The target is a DUF6129 domain-containing protein from Gammaproteobacteria: MISQAQINDIGGLLKQQMIDESSVNELRQKFPDIHFTYCMDDDVIAALPLHEAETFNLYLIDSRNHCLCFTQDMEIATGIVVAEIEAA

The starting design is a 73-residue minibinder: SRRFQGRVEILMLSLLNAAEQGSQENMDRAKAFIRKLLQESAKPDEVDFSVFDPDIAAIIREIVAEVVAEKNQ

Predicted complex (target, then binder):
Amino acid sequence: MISQAQINDIGGLLKQQMIDESSVNELRQKFPDIHFTYCMDDDVIAALPLHEAETFNLYLIDSRNHCLCFTQDMEIATGIVVAEIEAA
Amino acid sequence: SRRFQGRVEILMLSLLNAAEQGSQENMDRAKAFIRKLLQESAKPDEVDFSVFDPDIAAIIREIVAEVVAEKNQ
Repeated sequence: MISQAQINDIGGLLKQQMIDESSVNELRQKFPDIHFTYCMDDDVIAALPLHEAETFNLYLIDSRNHCLCFTQDMEIATGIVVAEIEAA
Repeated sequence: SRRFQGRVEILMLSLLNAAEQGSQENMDRAKAFIRKLLQESAKPDEVDFSVFDPDIAAIIREIVAEVVAEKNQ
């Protein structure tokens, strides 16, 4: 389960800094129960972000049962994808 | 290179997502991105498939084999 408050906090933290491995590792330390994956937004196909920002999108992942998949359900979500949007 | 494994994992999820939606267009886009990412990699055969659906893993293994064969030529 990932709460809306956690999603808002994560979004706020990421908006204040450059998106890189260091900022994602900081999130892993602050939210140890959430699995974070760092990628490019272009890598995400046919899924909808739960949180949109200018330099990144956040997506929810359900990693239960040895099979990763995208979800919109915060109650079953176990992870967050931090998908960086490159400036054109 | 740490971002490489994350990108491969997410592209595999995108492929699974497209397949579950029945969208051949999105499947083809995901495969094309996976291929491009592997072509840029120095070690395309070191991708970890253990967390993915066997049918998706089989698709990716074929793309890896194609990319490796091209790099040897």

The binder's first helix lies across a site made of a target strand (Thr37 to Met40), the stretch that follows it (Asp42 to Ala46) and a loop carrying Leu68 and Phe70. Its second helix reaches the edge of the site, near target Ile45. All structures and binding outcomes here are computed, not measured. Each variant changes the binder and is ranked against the working design, meaning the best one so far.

Introduced into the starting design, Leu11 to Tyr and Leu16 to Met produce a large predicted loss in binding. Binder Leu11 had rested against target Asp43, while Leu16 grazed target Leu68; now the binder cannot be placed reliably. A tyrosine ring may crowd the aspartate, though either change could be responsible.

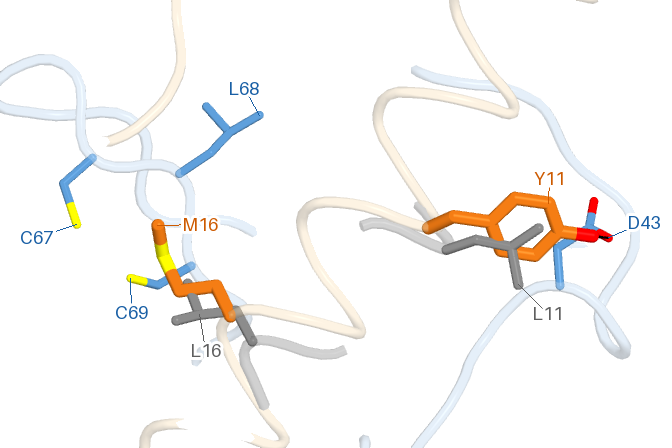
Leu11 to Tyr and Leu16 to Met, with old side chains in gray, new ones in orange, and target Asp43, Cys67, Leu68 and Cys69 in blue. Dashes in these pictures mark polar contacts in a single prediction; the text follows the consensus of the predictions, so the two can differ.

Arg7 to Met with Asn17 to Leu likely makes a far poorer binder, with no dependable bound arrangement. Binder Arg7 had lain along target Cys39 and Met40 and formed a salt bridge with Asp43, while binder Asn17 hydrogen-bonded to the backbone of target Ala46. Neither hydrophobic replacement can supply those polar interactions.

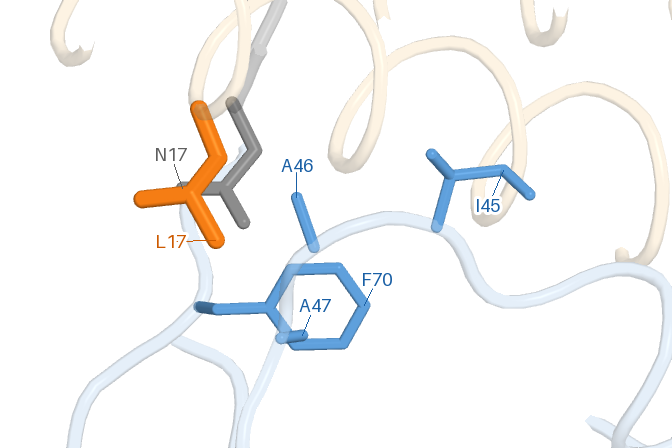
Asn17 to Leu, beside target Ile45, Ala46 and Phe70.

In the Leu16 to Tyr variant, the binder's predicted hold on the target is stronger. The tyrosine trades leucine's light touch on target Leu68 for no consistent contact, so its benefit may be indirect. Elsewhere, binder Arg2 now meets target Arg28, the backbone of binder Arg3 hydrogen-bonds to target Glu21, and binder Leu13 reaches target Cys69. This becomes the working design.

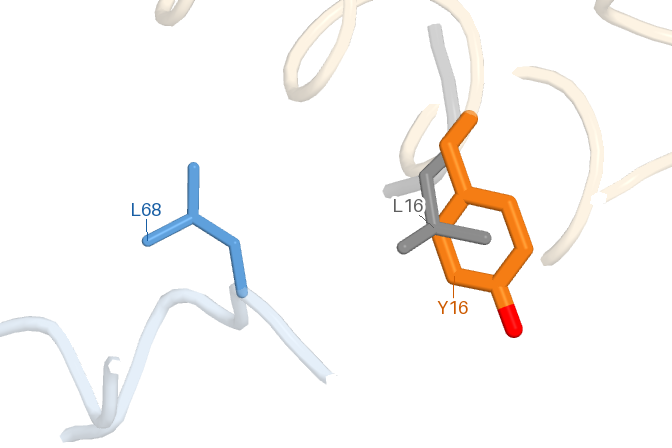
Leu16 to Tyr, beside target Leu68.

Relative to the working design, Arg3 to Leu with Val51 to Gly seems to disfavor complex formation in the model. At position 3, leucine keeps contact with target Tyr38 but loses Met40, the salt bridge to Glu84 and the hydrogen bond to Glu21. Gly51, in a binder loop, gains a backbone hydrogen bond with target Leu68, apparently too little to compensate. Neither change is kept here.

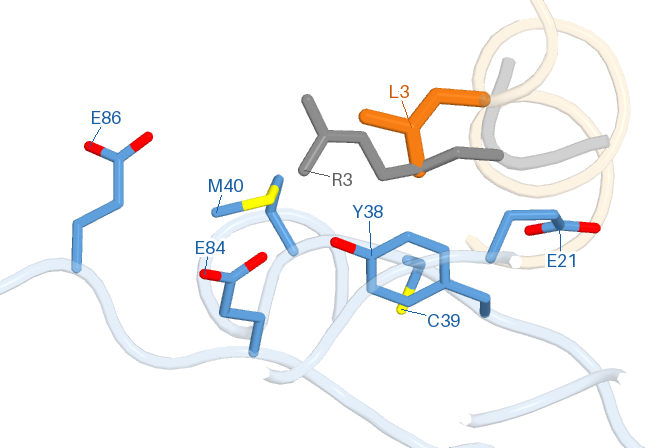
Arg3 to Leu, among target Glu21, Tyr38, Met40 and Glu84.

Taken together, Ile10 to Arg and Leu13 to Ala appear to disfavor predicted binding strongly, leaving no convincing complex. Binder Ile10 had nestled among target Thr37, Cys39, Asp43, Val44 and Val81, and binder Leu13 had covered target Leu68, Cys69 and Phe70. Burying a charge in the first patch and stripping hydrophobic cover from the second could each be costly.

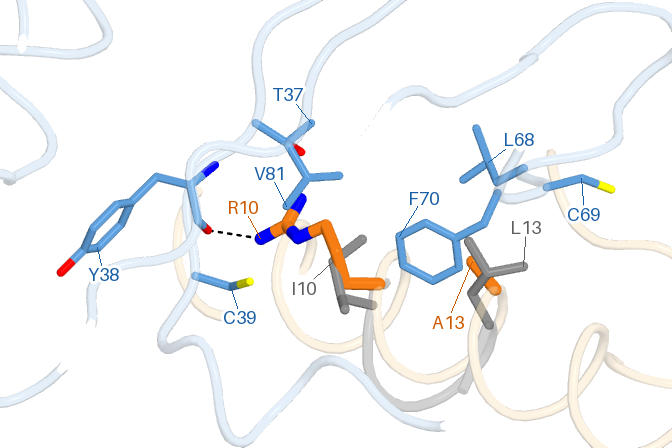
Ile10 to Arg and Leu13 to Ala, with target Thr37, Cys39, Leu68, Phe70 and Val81.

Introduced into the working design, Leu13 to Ile, Tyr16 to Ser and Arg35 to Ser produce a large computed loss in binding, and the binder's position becomes uncertain. Of the residues replaced, only Leu13 had steady target contacts. Isoleucine branches closer to the backbone and may fit the target's Leu68 loop less well, but the loss of binder Tyr16, or of Arg35 on the second helix, could also matter.

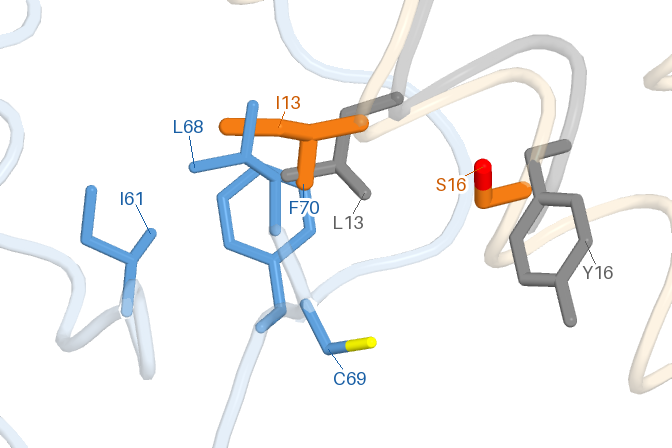
Leu13 to Ile and Tyr16 to Ser, near target Ile61, Leu68, Cys69 and Phe70.

Arg2 to Tyr, Gly6 to Ile and Phe33 to Tyr are expected to make a poorer binder. Tyr2 only brushes target Glu21, where arginine had hydrogen-bonded to both Glu21 and Asn25, and binder Tyr33 sits more loosely against target Asp42. Ile6 adds bulk beside the target strand without firm contact. It may push the helix away, since binder Arg3 also loses target Glu21, Tyr38 and Met40.

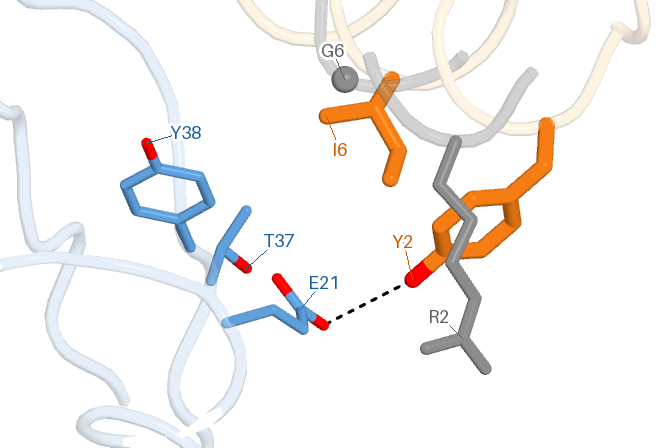
Arg2 to Tyr and Gly6 to Ile near target Glu21, Thr37 and Tyr38, with the old binder laid onto the new pose.

In the variant with Ile10 to His and Ser14 to Trp, the modelled hold is much weaker, and no trustworthy pose emerges. Histidine brings a polar ring to isoleucine's largely hydrophobic pocket. Binder Ser14 had hydrogen-bonded to the backbone of target Asp43 and Ile45, a close approach that probably leaves no room for tryptophan.

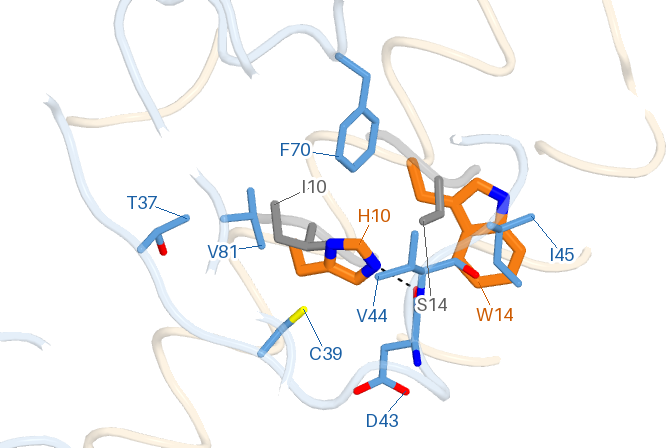
Ile10 to His and Ser14 to Trp, with target Cys39, Asp43, Val44, Ile45 and Val81.

Relative to the working design, Arg3 to Leu with Ala19 to Arg is predicted to favor complex formation. This time Leu3 gives up the salt bridge to target Glu84 but keeps its backbone hydrogen bond to Glu21 and lies against Tyr38, Cys39 and Met40. Hydrophobic packing apparently can suffice here. Binder Arg19 has no lasting target contact, so the contacts do not explain why leucine settles differently in this pairing. Both changes are carried forward.

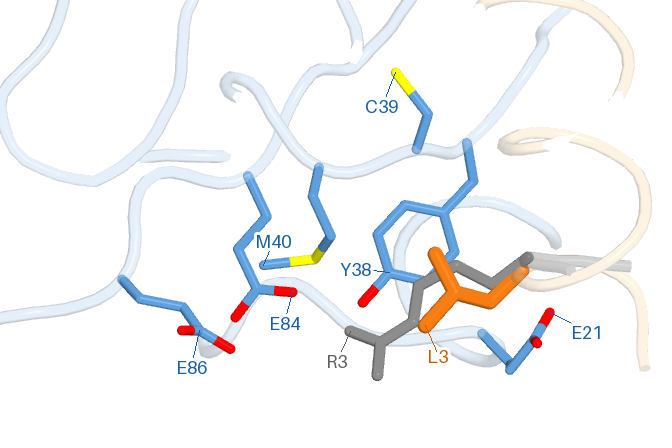
Arg3 to Leu, with target Glu21, Tyr38, Cys39, Met40 and Glu84.

Taken as a pair, Asn17 to Ala and Phe33 to Ser appear to favor binding in the model. Both reduce direct contact: position 17 loses hydrogen bonds to the backbone of target Ile45 and Ala46, and position 33 largely withdraws from target Asp42 and Ile45. However, binder Gln21 and Asn26 now rest on target Ala46, and binder Arg29 on target Ile45. Smaller side chains may let both helices settle closer. Both changes join the working design.

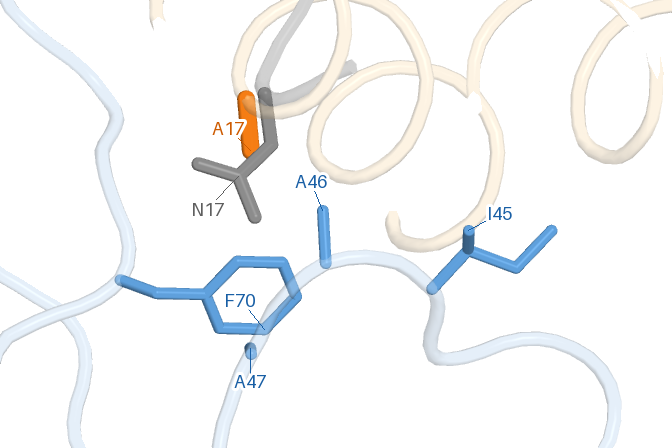
Asn17 to Ala, beside target Ile45, Ala46 and Phe70.

Introduced together, Gly6 to His, Glu9 to Thr and Tyr16 to Val produce a large predicted loss in binding. All three new side chains touch the target only lightly, and the backbones of binder Arg2 and Leu3 lose their hydrogen bonds to target Glu21. The start of the helix seems displaced, though the blame cannot be assigned to one change.

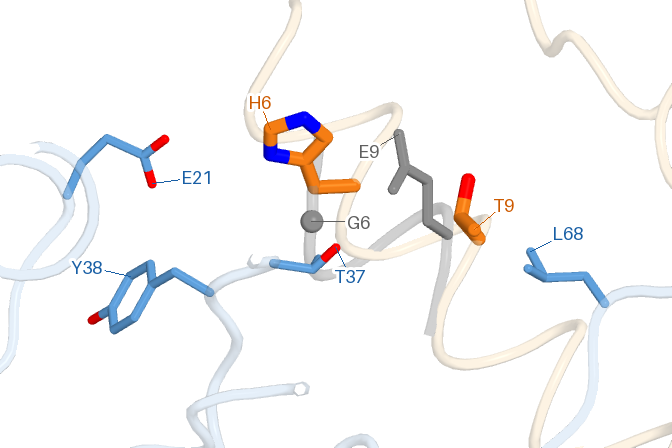
Gly6 to His and Glu9 to Thr, near target Glu21, Thr37, Tyr38 and Leu68.

Gly6 to Phe alone is expected to make a far poorer binder. The ring gains packing against target Tyr38, but binder Leu3 loses its hydrogen bond to target Glu21 and its contact with Cys39. Read alongside the isoleucine and histidine variants, this suggests that glycine's lack of a side chain lets the helix lie close to the strand.

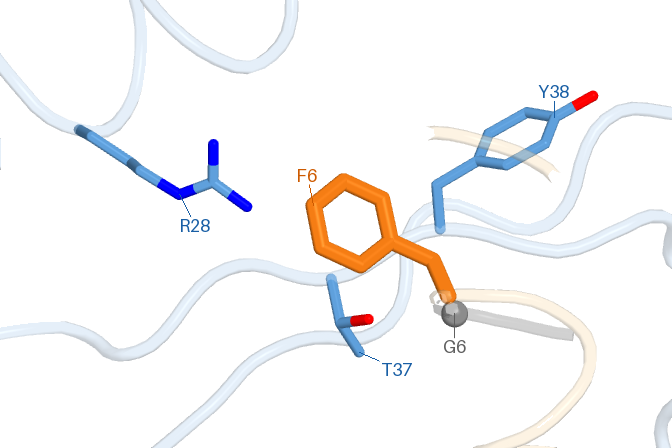
Gly6 to Phe, near target Arg28, Thr37 and Tyr38.

In the variant with Glu9 to Asp, Arg29 to Thr and Ala30 to Leu, the predicted hold is much weaker, with no well-defined docking. Binder Glu9 had skimmed target Thr37, while binder Arg29 leaned on target Ile45 and Ala30 just reached it. Leucine may overfill that space, and aspartate and threonine are both less suited to helices than the residues they replace.

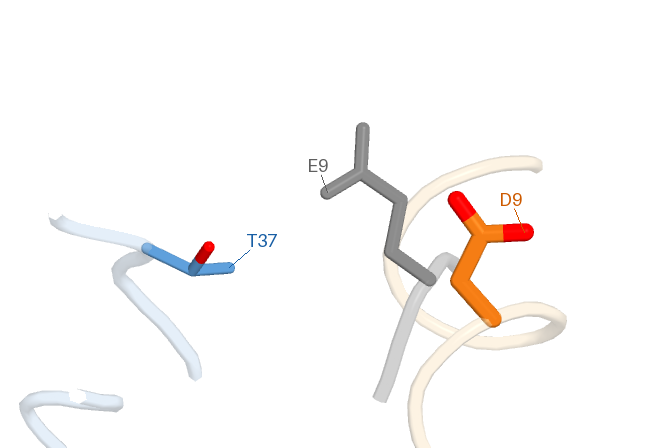
Glu9 to Asp, beside target Thr37.

Relative to the working design, Tyr16 to Leu seems to disfavor modelled complex formation strongly. The local difference is too small to explain this: tyrosine brushes target Leu68 and Cys69, and leucine only Leu68. Farther away, binder Arg2 and Leu3 lose their backbone hydrogen bonds to target Glu21, again suggesting that Tyr16 helps seat the whole helix.

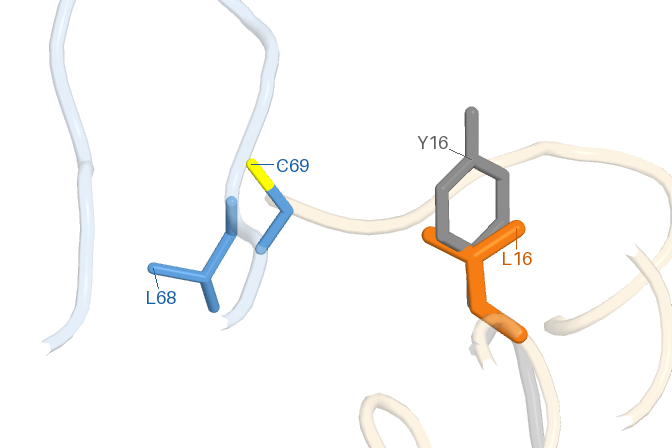
Tyr16 to Leu, beside target Leu68 and Cys69.

Taken on its own, Gln21 to Leu appears to disfavor computed binding strongly. The binder's glutamine had packed against target Ala46 and hydrogen-bonded to its backbone, a bond leucine's side chain cannot make. Binder Asn26 and Arg29 also lose their packing on target Ala46 and Ile45, so the amide probably anchors this end of the interface.

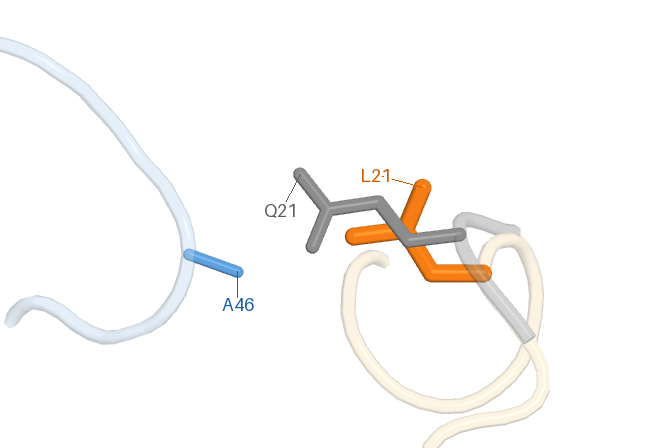
Gln21 to Leu, beside target Ala46.

Introduced into the working design, Glu9 to Thr, Val51 to Gly and Phe52 to Ile produce a predicted gain in binding. Binder Gly51 forms a backbone-to-backbone hydrogen bond with target Leu68, which Thr9 also grazes, while binder Ile52 has no steady contact. Glycine's flexibility may let the loop make this bond, offsetting contacts lost by binder Arg2, Asn26 and Arg29. Yet Gly51 and Thr9 each appeared in lower-ranked variants, so the credit belongs to the combination. All three are kept.

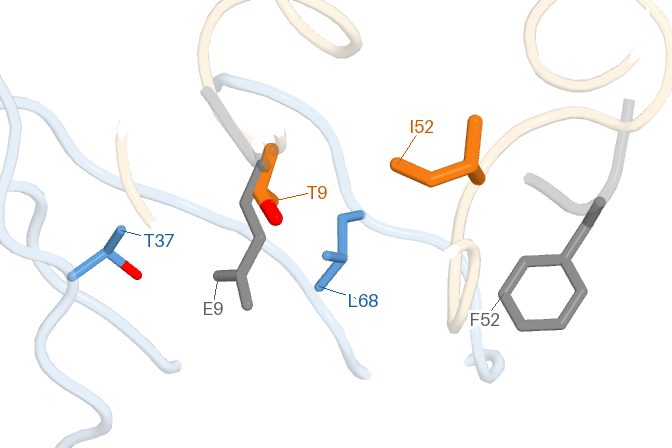
Glu9 to Thr and Phe52 to Ile, with target Thr37 and Leu68.

The top-ranked design carries Arg3 to Leu, Glu9 to Thr, Leu16 to Tyr, Asn17 to Ala, Ala19 to Arg, Phe33 to Ser, Val51 to Gly and Phe52 to Ile. Its interface is confidently modelled, and it is predicted to bind far better than the start.

Its sequence is: SRLFQGRVTILMLSLYAAREQGSQENMDRAKASIRKLLQESAKPDEVDFSGIDPDIAAIIREIVAEVVAEKNQ

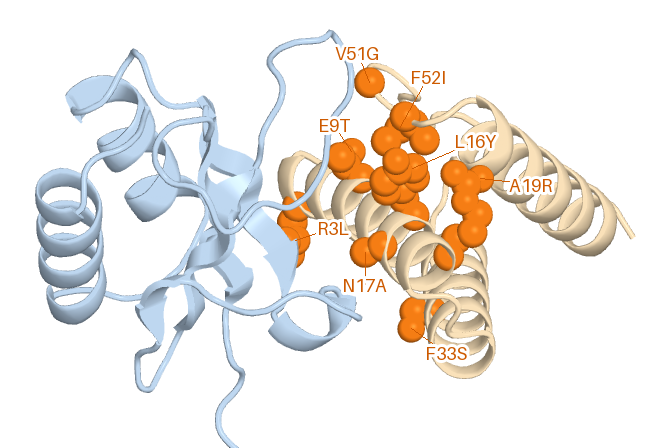
The whole final complex, with the target in pale blue, the binder in pale orange and side chains that differ from the start as orange spheres.

Against this target, the predictions favor a closely seated helix with a hydrophobic face: binder Leu3 on target Tyr38 and Cys39, Ile10 in the pocket around target Val44 and Val81, and Leu13 on target Leu68 and Phe70. Polar groups secure it, with binder Arg7 pairing with target Asp43, a small Ser14 and the Gln21 amide bonding to the target backbone, and the start of the helix bonding to target Glu21. Single changes support glycine at binder position 6, tyrosine at 16 and glutamine at 21. Small residues at 17 and 33 and glycine at 51 are favored only as parts of combinations.

The predictions argue against bulk at binder position 6 and leucine at 16 or 21. Less certainly, because the changes came in groups, they also argue against removing the charge at 7, placing polar or charged residues at 10, adding large rings at 11 or 14, and shrinking or reshaping Leu13.